Q: The target is a tetrapod sulfurtransferase: MRVKLKQTEMNYRECSQAPELRSSEEVYHNFCTAASQSVTYKELKKLLHSKSNLLIDVREPWEVLEYGKIPGFFNIPLGEIGQALQMDSEDFKEKYNQDMPSKSDSLVFSCLGGVRSKKALNTALSLGYESARHYPGGWQEWESYEYPEKKK

The starting minibinder is: QSYAEEIARLWRELRRLWRELLRRAGDNYDYSSGYRAKYYALLEAEKRGDEREVIRILRAMIDILREILRKL

This is the structural model for those sequences.
């Protein structure tokens, strides 16, 4: 079976690291979730014009204040994600001024450069948010494409 | 008013320390819950105009950031 995904570094890294006869369940989970759980810059720009996604910036509030934010994202710091996704809907609305997502909602996490947003994604997946994704390019990539003069 | 000048000075120092923290710690940093709780209390004090409390919280946050940076 030819796997076209070997030509991408993301799929290559995950596929090539599963050589033995272990349970396919664990291999499938890592392969499928990693490949389907990232959004590119172009995909994110399209998502900003759709109101069907809940877009969460997991940077600290001072980073958002100091450096700016991707339009449409609201801020829940990484250290609060586990609690936030297990709150009462009334408490969530009061604290974040956003409706509590359902487990089927499409969540997209972002941070500075993909490390914190991956952690938030993994937390959301463990809590049953199976449509969750993250933007691995983060604010660094967003800023570089949107404001190239500012970065130079 | 002396409070306004001191608040502005403390904010400039706090922002300087935040920039330094991001520069040194990068995307792998996670704040202690004590620091973030003070940040939320600062925002509430500013909203109600409690300038003495704003100064007290700003000074405490600056001390916390300096300690974090010393340990990096």
């Amino acid at each position: 079976m030819r796997v076209k995904l070997k030509q991408t570094e993301m799929n290559y890294r995950e596929c090539s690291q599963a050589p033995e006869l272990r349970s396919s369940e664990e291999v499938y989970h890592n392969f499928c979730t990693a490949a389907s759980q990232s959004v590119t810059y172009k995909e994110l720009k399209k998502l900003l014009h759709s109101k069907s996604n809940l877009l969460i910036d997991v940077r600290e509030p001072w980073e958002v204040l100091e450096y700016g934010k991707i339009p449409g994202f609201f801020n829940i710091p990484l250290g609060e994600i586990g609690q936030a996704l297990q709150m009462d809907s009334e408490d969530f609305k009061e604290k974040y001024n956003q409706d509590m997502p359902s487990k089927s909602d499409s969540l997209v996490f972002s941070c500075l450069g993909g490390v914190r947003s991956k952690k938030a994604l993994n937390t959301a997946l463990s809590l049953g948010y199976e449509s969750a994704r993250h933007y691995p390019g983060g604010w660094q990539e967003w800023e570089s494409y949107e404001y190239p003069e500012k970065k130079k | 008013q002396s409070y306004a000048e001191e608040i502005a000075r403390l904010w400039r120092e706090l922002r300087r320390l935040w920039r330094e923290l991001l520069r040194r710690a990068g995307d792998n940093y996670d704040y202690s819950s004590g620091y973030r709780a003070k940040y939320y209390a600062l925002l509430e004090a500013e909203k109600r105009g409690d300038e003495r409390e704003v100064i007290r919280i700003l000074r405490a946050m600056i001390d916390i950031l300096r300690e974090i940076l010393r340990k990096l």

Where do they meet?

A: At a target site combining acidic E60, E66 and E80, exposed P61 and W62, and the L112–G114 loop leading into V115 and R116. The binder reaches it with helix 1, helix 2 and the loop between them. Every structure here is modelled, and every effect on binding is a computational judgment rather than a measurement.

Q: What happens when the binder takes W18Q and R66E?

A: Predicted binding is improved, and this mutant becomes the reference. In helix 1, Q18 rests on target W62 as the tryptophan did, so a ring seems unnecessary. Binder position 66, in helix 3, makes no lasting contact either way, and binder R15 loses its salt bridge to target E66. These contacts don't explain the gain.

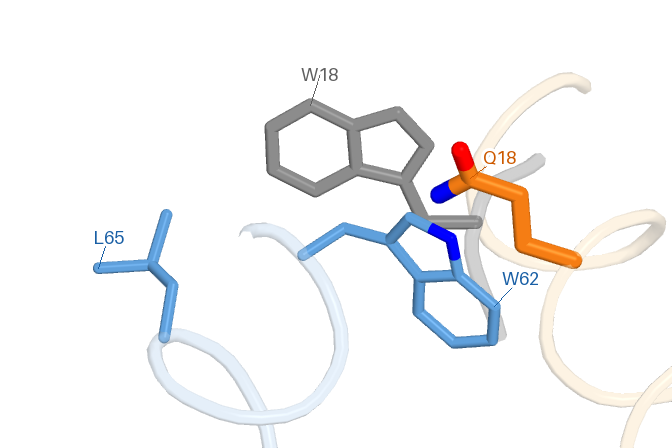
W18Q near target W62 and L65, with the old side chain gray, the new one orange and target residues blue. Dashes in these pictures mark polar contacts in a single prediction; only those that persist from model to model count as bonds in the text.

Q: G26E with D27W, in the loop?

A: A large predicted loss, with no reliable placement. G26 has no stable contact, but D27 hydrogen-bonds to the target backbone from G113 to R116 and pairs with R116's charge. A bulky, neutral tryptophan probably cannot replace that compact carboxylate.

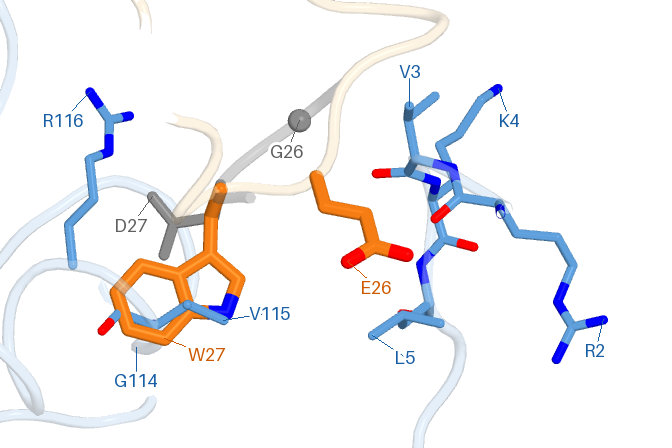
D27W and G26E overlaid on the reference pose, near target G114, V115 and R116.

Q: R19V, in helix 1?

A: This is predicted to weaken binding sharply, leaving the pose uncertain. R19 forms a salt bridge with target E66, and valine has neither the reach nor the charge for it.

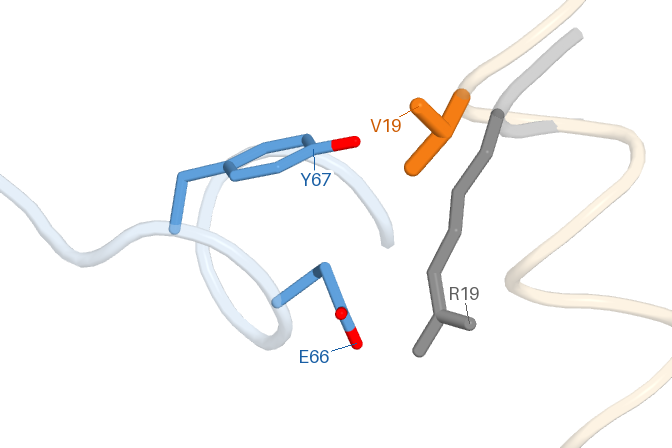
R19V beside target E66 and Y67.

Q: R19H with R36K?

A: Predicted binding is greatly reduced, and no dependable complex emerges. Besides R19's bridge, this alters helix 2's R36, which pairs with target E60 and E80 and lies against P77. Lysine keeps the charge but lacks arginine's broad hydrogen-bonding head. Either edit could be responsible.

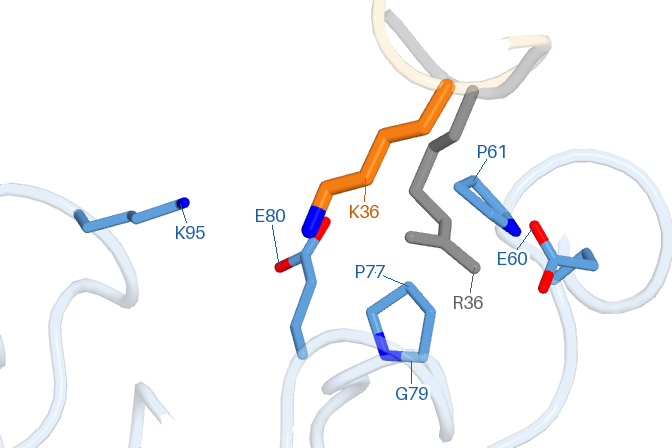
R36K overlaid on the reference pose, among target E60, P77 and E80.

Q: R19I with R24K?

A: The pair is predicted to diminish binding severely, with no clear docking. R24K is a conservative change at a helix 1 position lacking steady contact, so suspicion falls on isoleucine, which cannot pair with target E66.

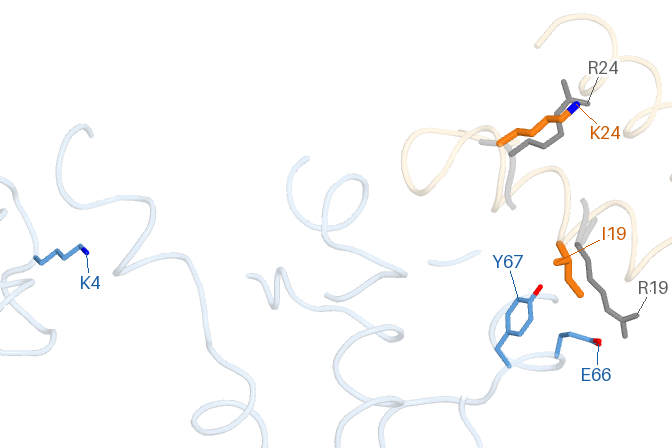
R19I and R24K, with target K4, E66 and Y67.

Q: D27E with Y31K?

A: A heavy predicted loss, without a trustworthy pose. Glutamate keeps D27's charge but may be too long for its fit against the target backbone. Lysine also removes the loop ring lying on target E60 and W62, so the cause is ambiguous.

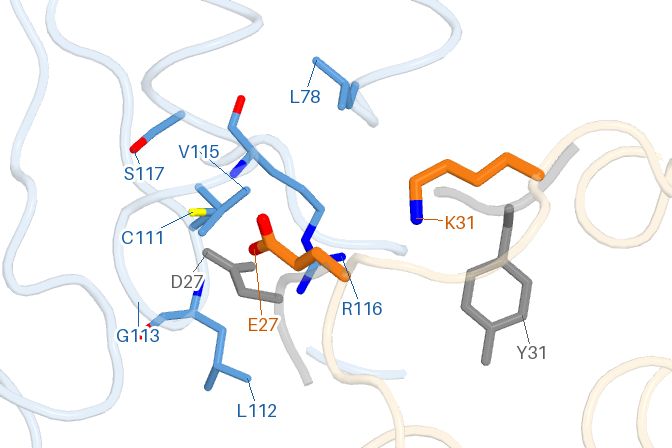
D27E and Y31K overlaid on the reference pose, near target L112, G113, V115 and R116.

Q: R24P?

A: Predicted binding is reduced. Neither residue holds a target contact. Binder R15 regains target E66 and binder Y35 meets W62, but D27 loses its hydrogen bond to target R116's backbone. Proline may distort helix 1 just before the loop.

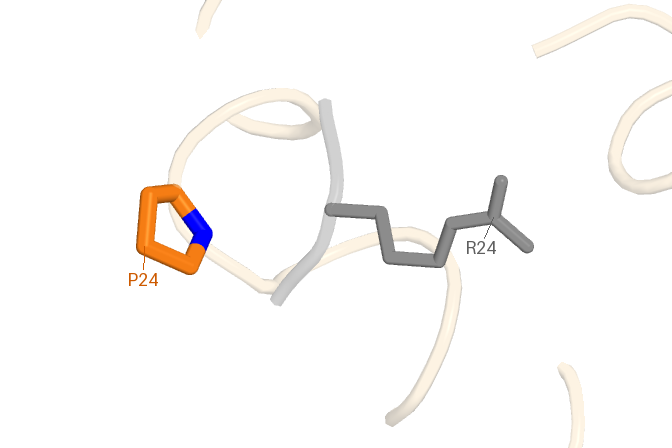
R24P, with the old binder overlaid on the new pose and no target residue close enough to draw.

Q: A37E with Y39F, in helix 2?

A: A predicted gain, making this the reference. F39 keeps tyrosine's contacts with target P61 and W62 and adds L65, a nonpolar patch that plausibly suits a ring without a hydroxyl. Position 37 stays out of contact, while binder Y35 gains W62 and D27 loses its bond to R116's backbone. Neither edit is tested alone.

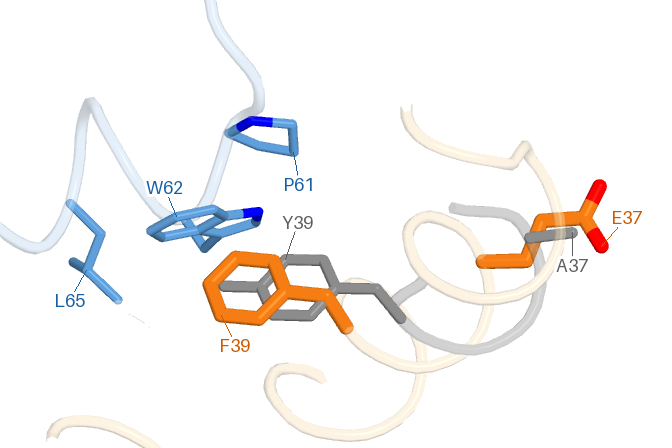
Y39F and A37E, with target P61, W62 and L65.

Q: Q18N?

A: It is predicted to weaken binding. The shorter amide still touches target W62, but D27 stops nestling against target L112 and G113, while binder L22 gains L112 and D27 leans on R116. That shift may be the cost.

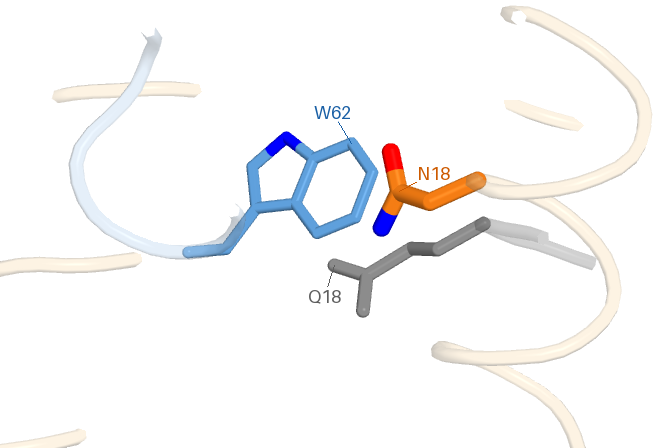
Q18N beside target W62.

Q: R36Y with F39M?

A: Predicted binding is drastically reduced, and the placement is unresolved. Tyrosine cannot form R36's salt bridges with target E60 and E80, and methionine removes the ring from P61, W62 and L65. Both could matter.

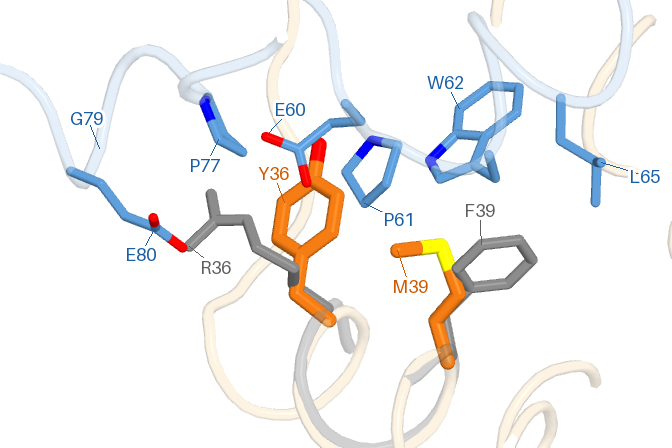
R36Y and F39M overlaid on the reference pose, near target E60, P61, W62 and E80.

Q: Y29L, in the loop?

A: This is predicted to boost binding, and it joins the reference. Tyrosine has no consistent contact, whereas leucine settles against target W62 and R116. The smaller nonpolar side chain apparently fits where the ring does not.

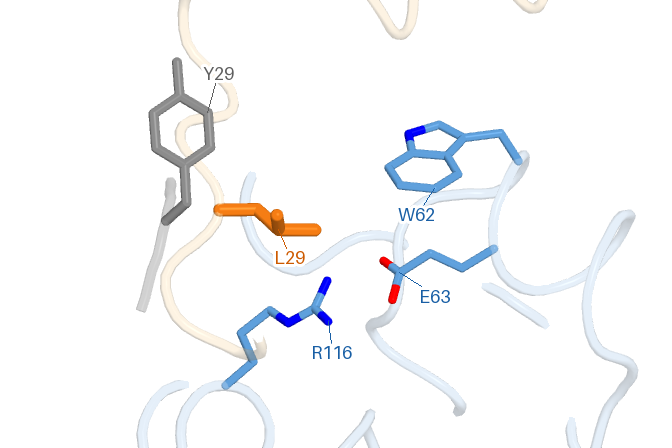
Y29L near target W62, E63 and R116.

Q: Y31E with K38A?

A: A large predicted loss. Y31 rests on target E60, and glutamate replaces that contact with a close approach of negative charges. Position 38, in helix 2, has no steady contact before or after. Repulsion may contribute, but the pair doesn't isolate it.

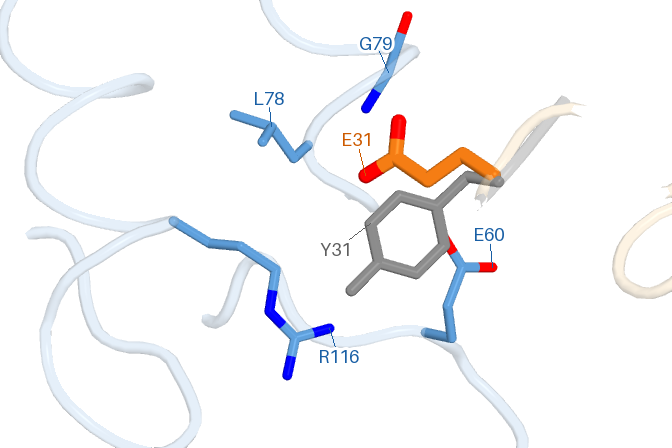
Y31E near target E60, L78, G79 and R116.

Q: R19N with R36K?

A: Predicted binding is much reduced, with no convincing pose. In this reference R19 only grazes target Y67, so a broken E66 bridge cannot be the explanation. Lysine may serve E60 and E80 less well than R36, or R19 may matter in ways its contacts miss.

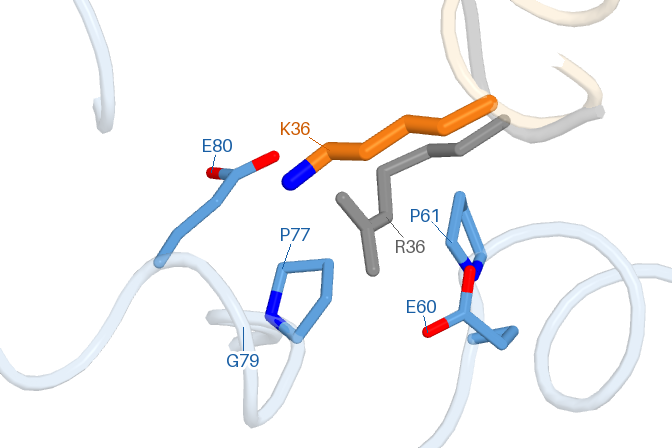
R36K overlaid on the reference pose, among target E60, P77 and E80.

Q: L29P with F39L?

A: They are predicted to weaken binding greatly, and docking becomes uncertain. Proline gives up the leucine on target W62 and R116 and constrains the loop. L39 remains nonpolar but may cover P61, W62 and L65 less well than a ring.

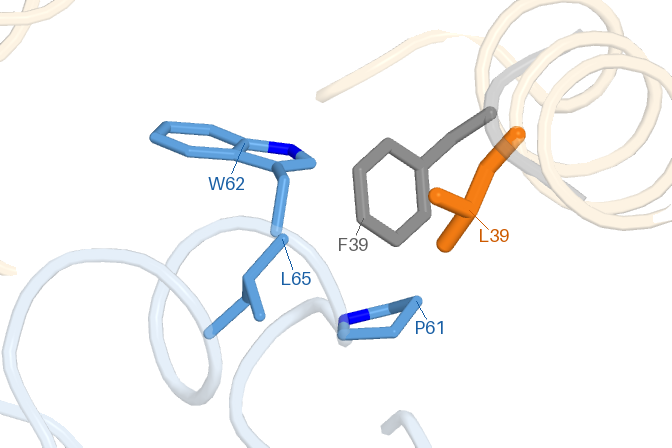
F39L overlaid on the reference pose, near target P61, W62 and L65.

Q: R19N with Y40A?

A: A steep predicted loss, leaving no credible pose. Alanine strips away helix 2's Y40 ring, which covers target P61. R19's slight touch on target Y67 explains little, though every mutant replacing it fares badly.

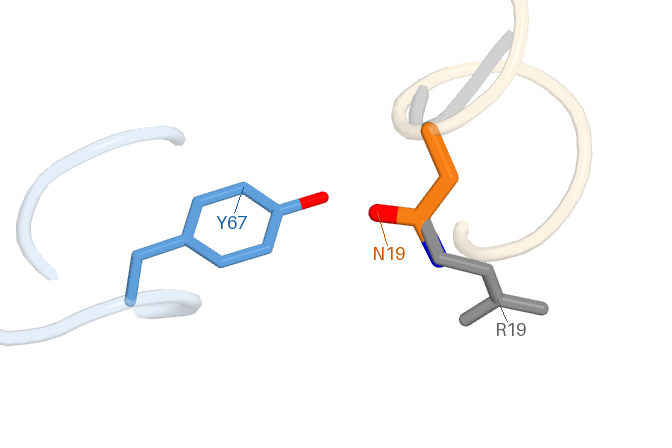
R19N overlaid on the reference pose, beside target Y67.

Q: D27K with F39L?

A: These are predicted to diminish binding sharply, with no settled placement. Lysine cannot accept hydrogen bonds from the target's G113–V115 backbone and would likely repel R116. The ring at binder position 39 goes too, so the blame cannot be divided.

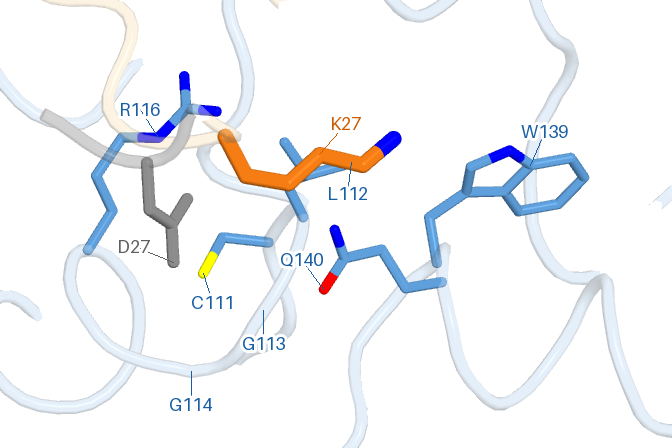
D27K overlaid on the reference pose, near target L112, G113, G114 and R116.

Q: Y31E with Y35L?

A: Predicted binding is improved, and both edits enter the reference. E31 still sits near target E60's like charge, as binder D30 now does, but it adds a backbone hydrogen bond with E60 and a hydrogen bond to W62. L29 gains a backbone hydrogen bond with target R116. In helix 2, L35 gives up tyrosine's contact with W62, perhaps making room for the loop. Given the loss alongside K38A, glutamate's effect seems to depend on its neighbors.

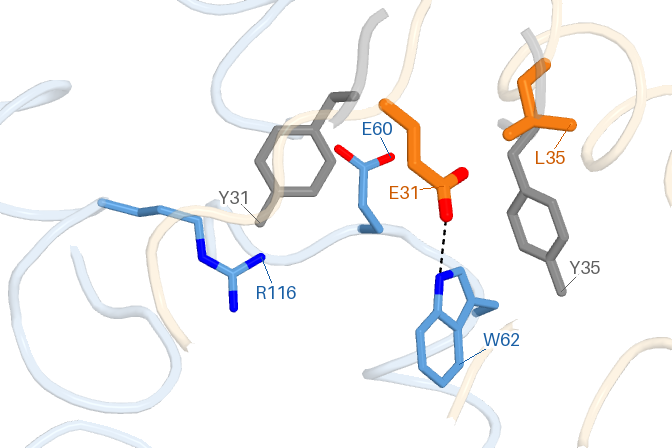
Y31E and Y35L, with target E60, W62 and R116.

Q: R36L with Y40L?

A: A large predicted loss, and the binder moves to a different pose. R36's salt bridges with target E60 and E80 disappear, along with Y40's contact with P61 and hydrogen bond to E80. The leucines instead touch target A35 and L5, suggesting that the polar groups help specify the site.

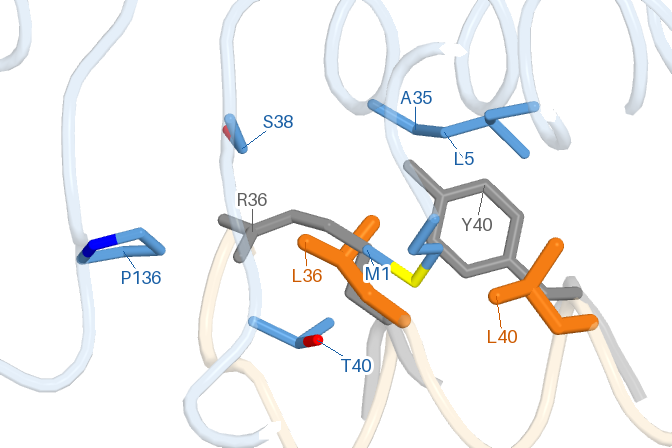
R36L and Y40L near target L5 and A35, with the old binder overlaid on the new pose.

Q: Which design comes out best?

A: The one carrying W18Q, Y29L, Y31E, Y35L, A37E, Y39F and R66E. Its predicted binding is greatly improved over the start, and its interface is modelled confidently.

Its sequence is: QSYAEEIARLWRELRRLQRELLRRAGDNLDESSGLREKFYALLEAEKRGDEREVIRILRAMIDILEEILRKL

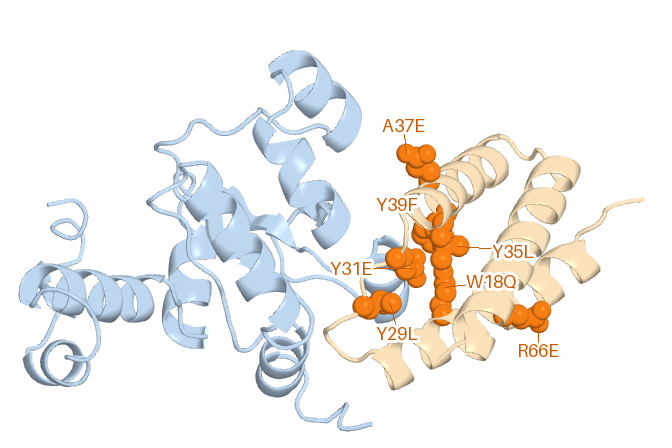
The final complex, with the target pale blue, the binder pale orange and side chains that differ from the start as orange spheres.

Q: What does this target want from a binder?

A: The predictions favor aspartate at binder position 27, against the target's L112–V115 backbone and R116. They favor arginine at 36 for target E60 and E80, and at 19, which pairs with target E66 in the final model. Around target P61 and W62, they prefer rings at 39 and 40, leucine at 29 and glutamine over asparagine at 18, with L22 adding nonpolar contact. Glutamate at 31 is favored alongside L35, but not alongside Y35 and A38.

They disfavor proline at 24 and every mutant that replaces R19, D27 or R36 or removes the ring at 39 or 40, even with charge or hydrophobicity preserved. Of those replacements only R19V is tested alone, so the other preferences are inferred from paired edits.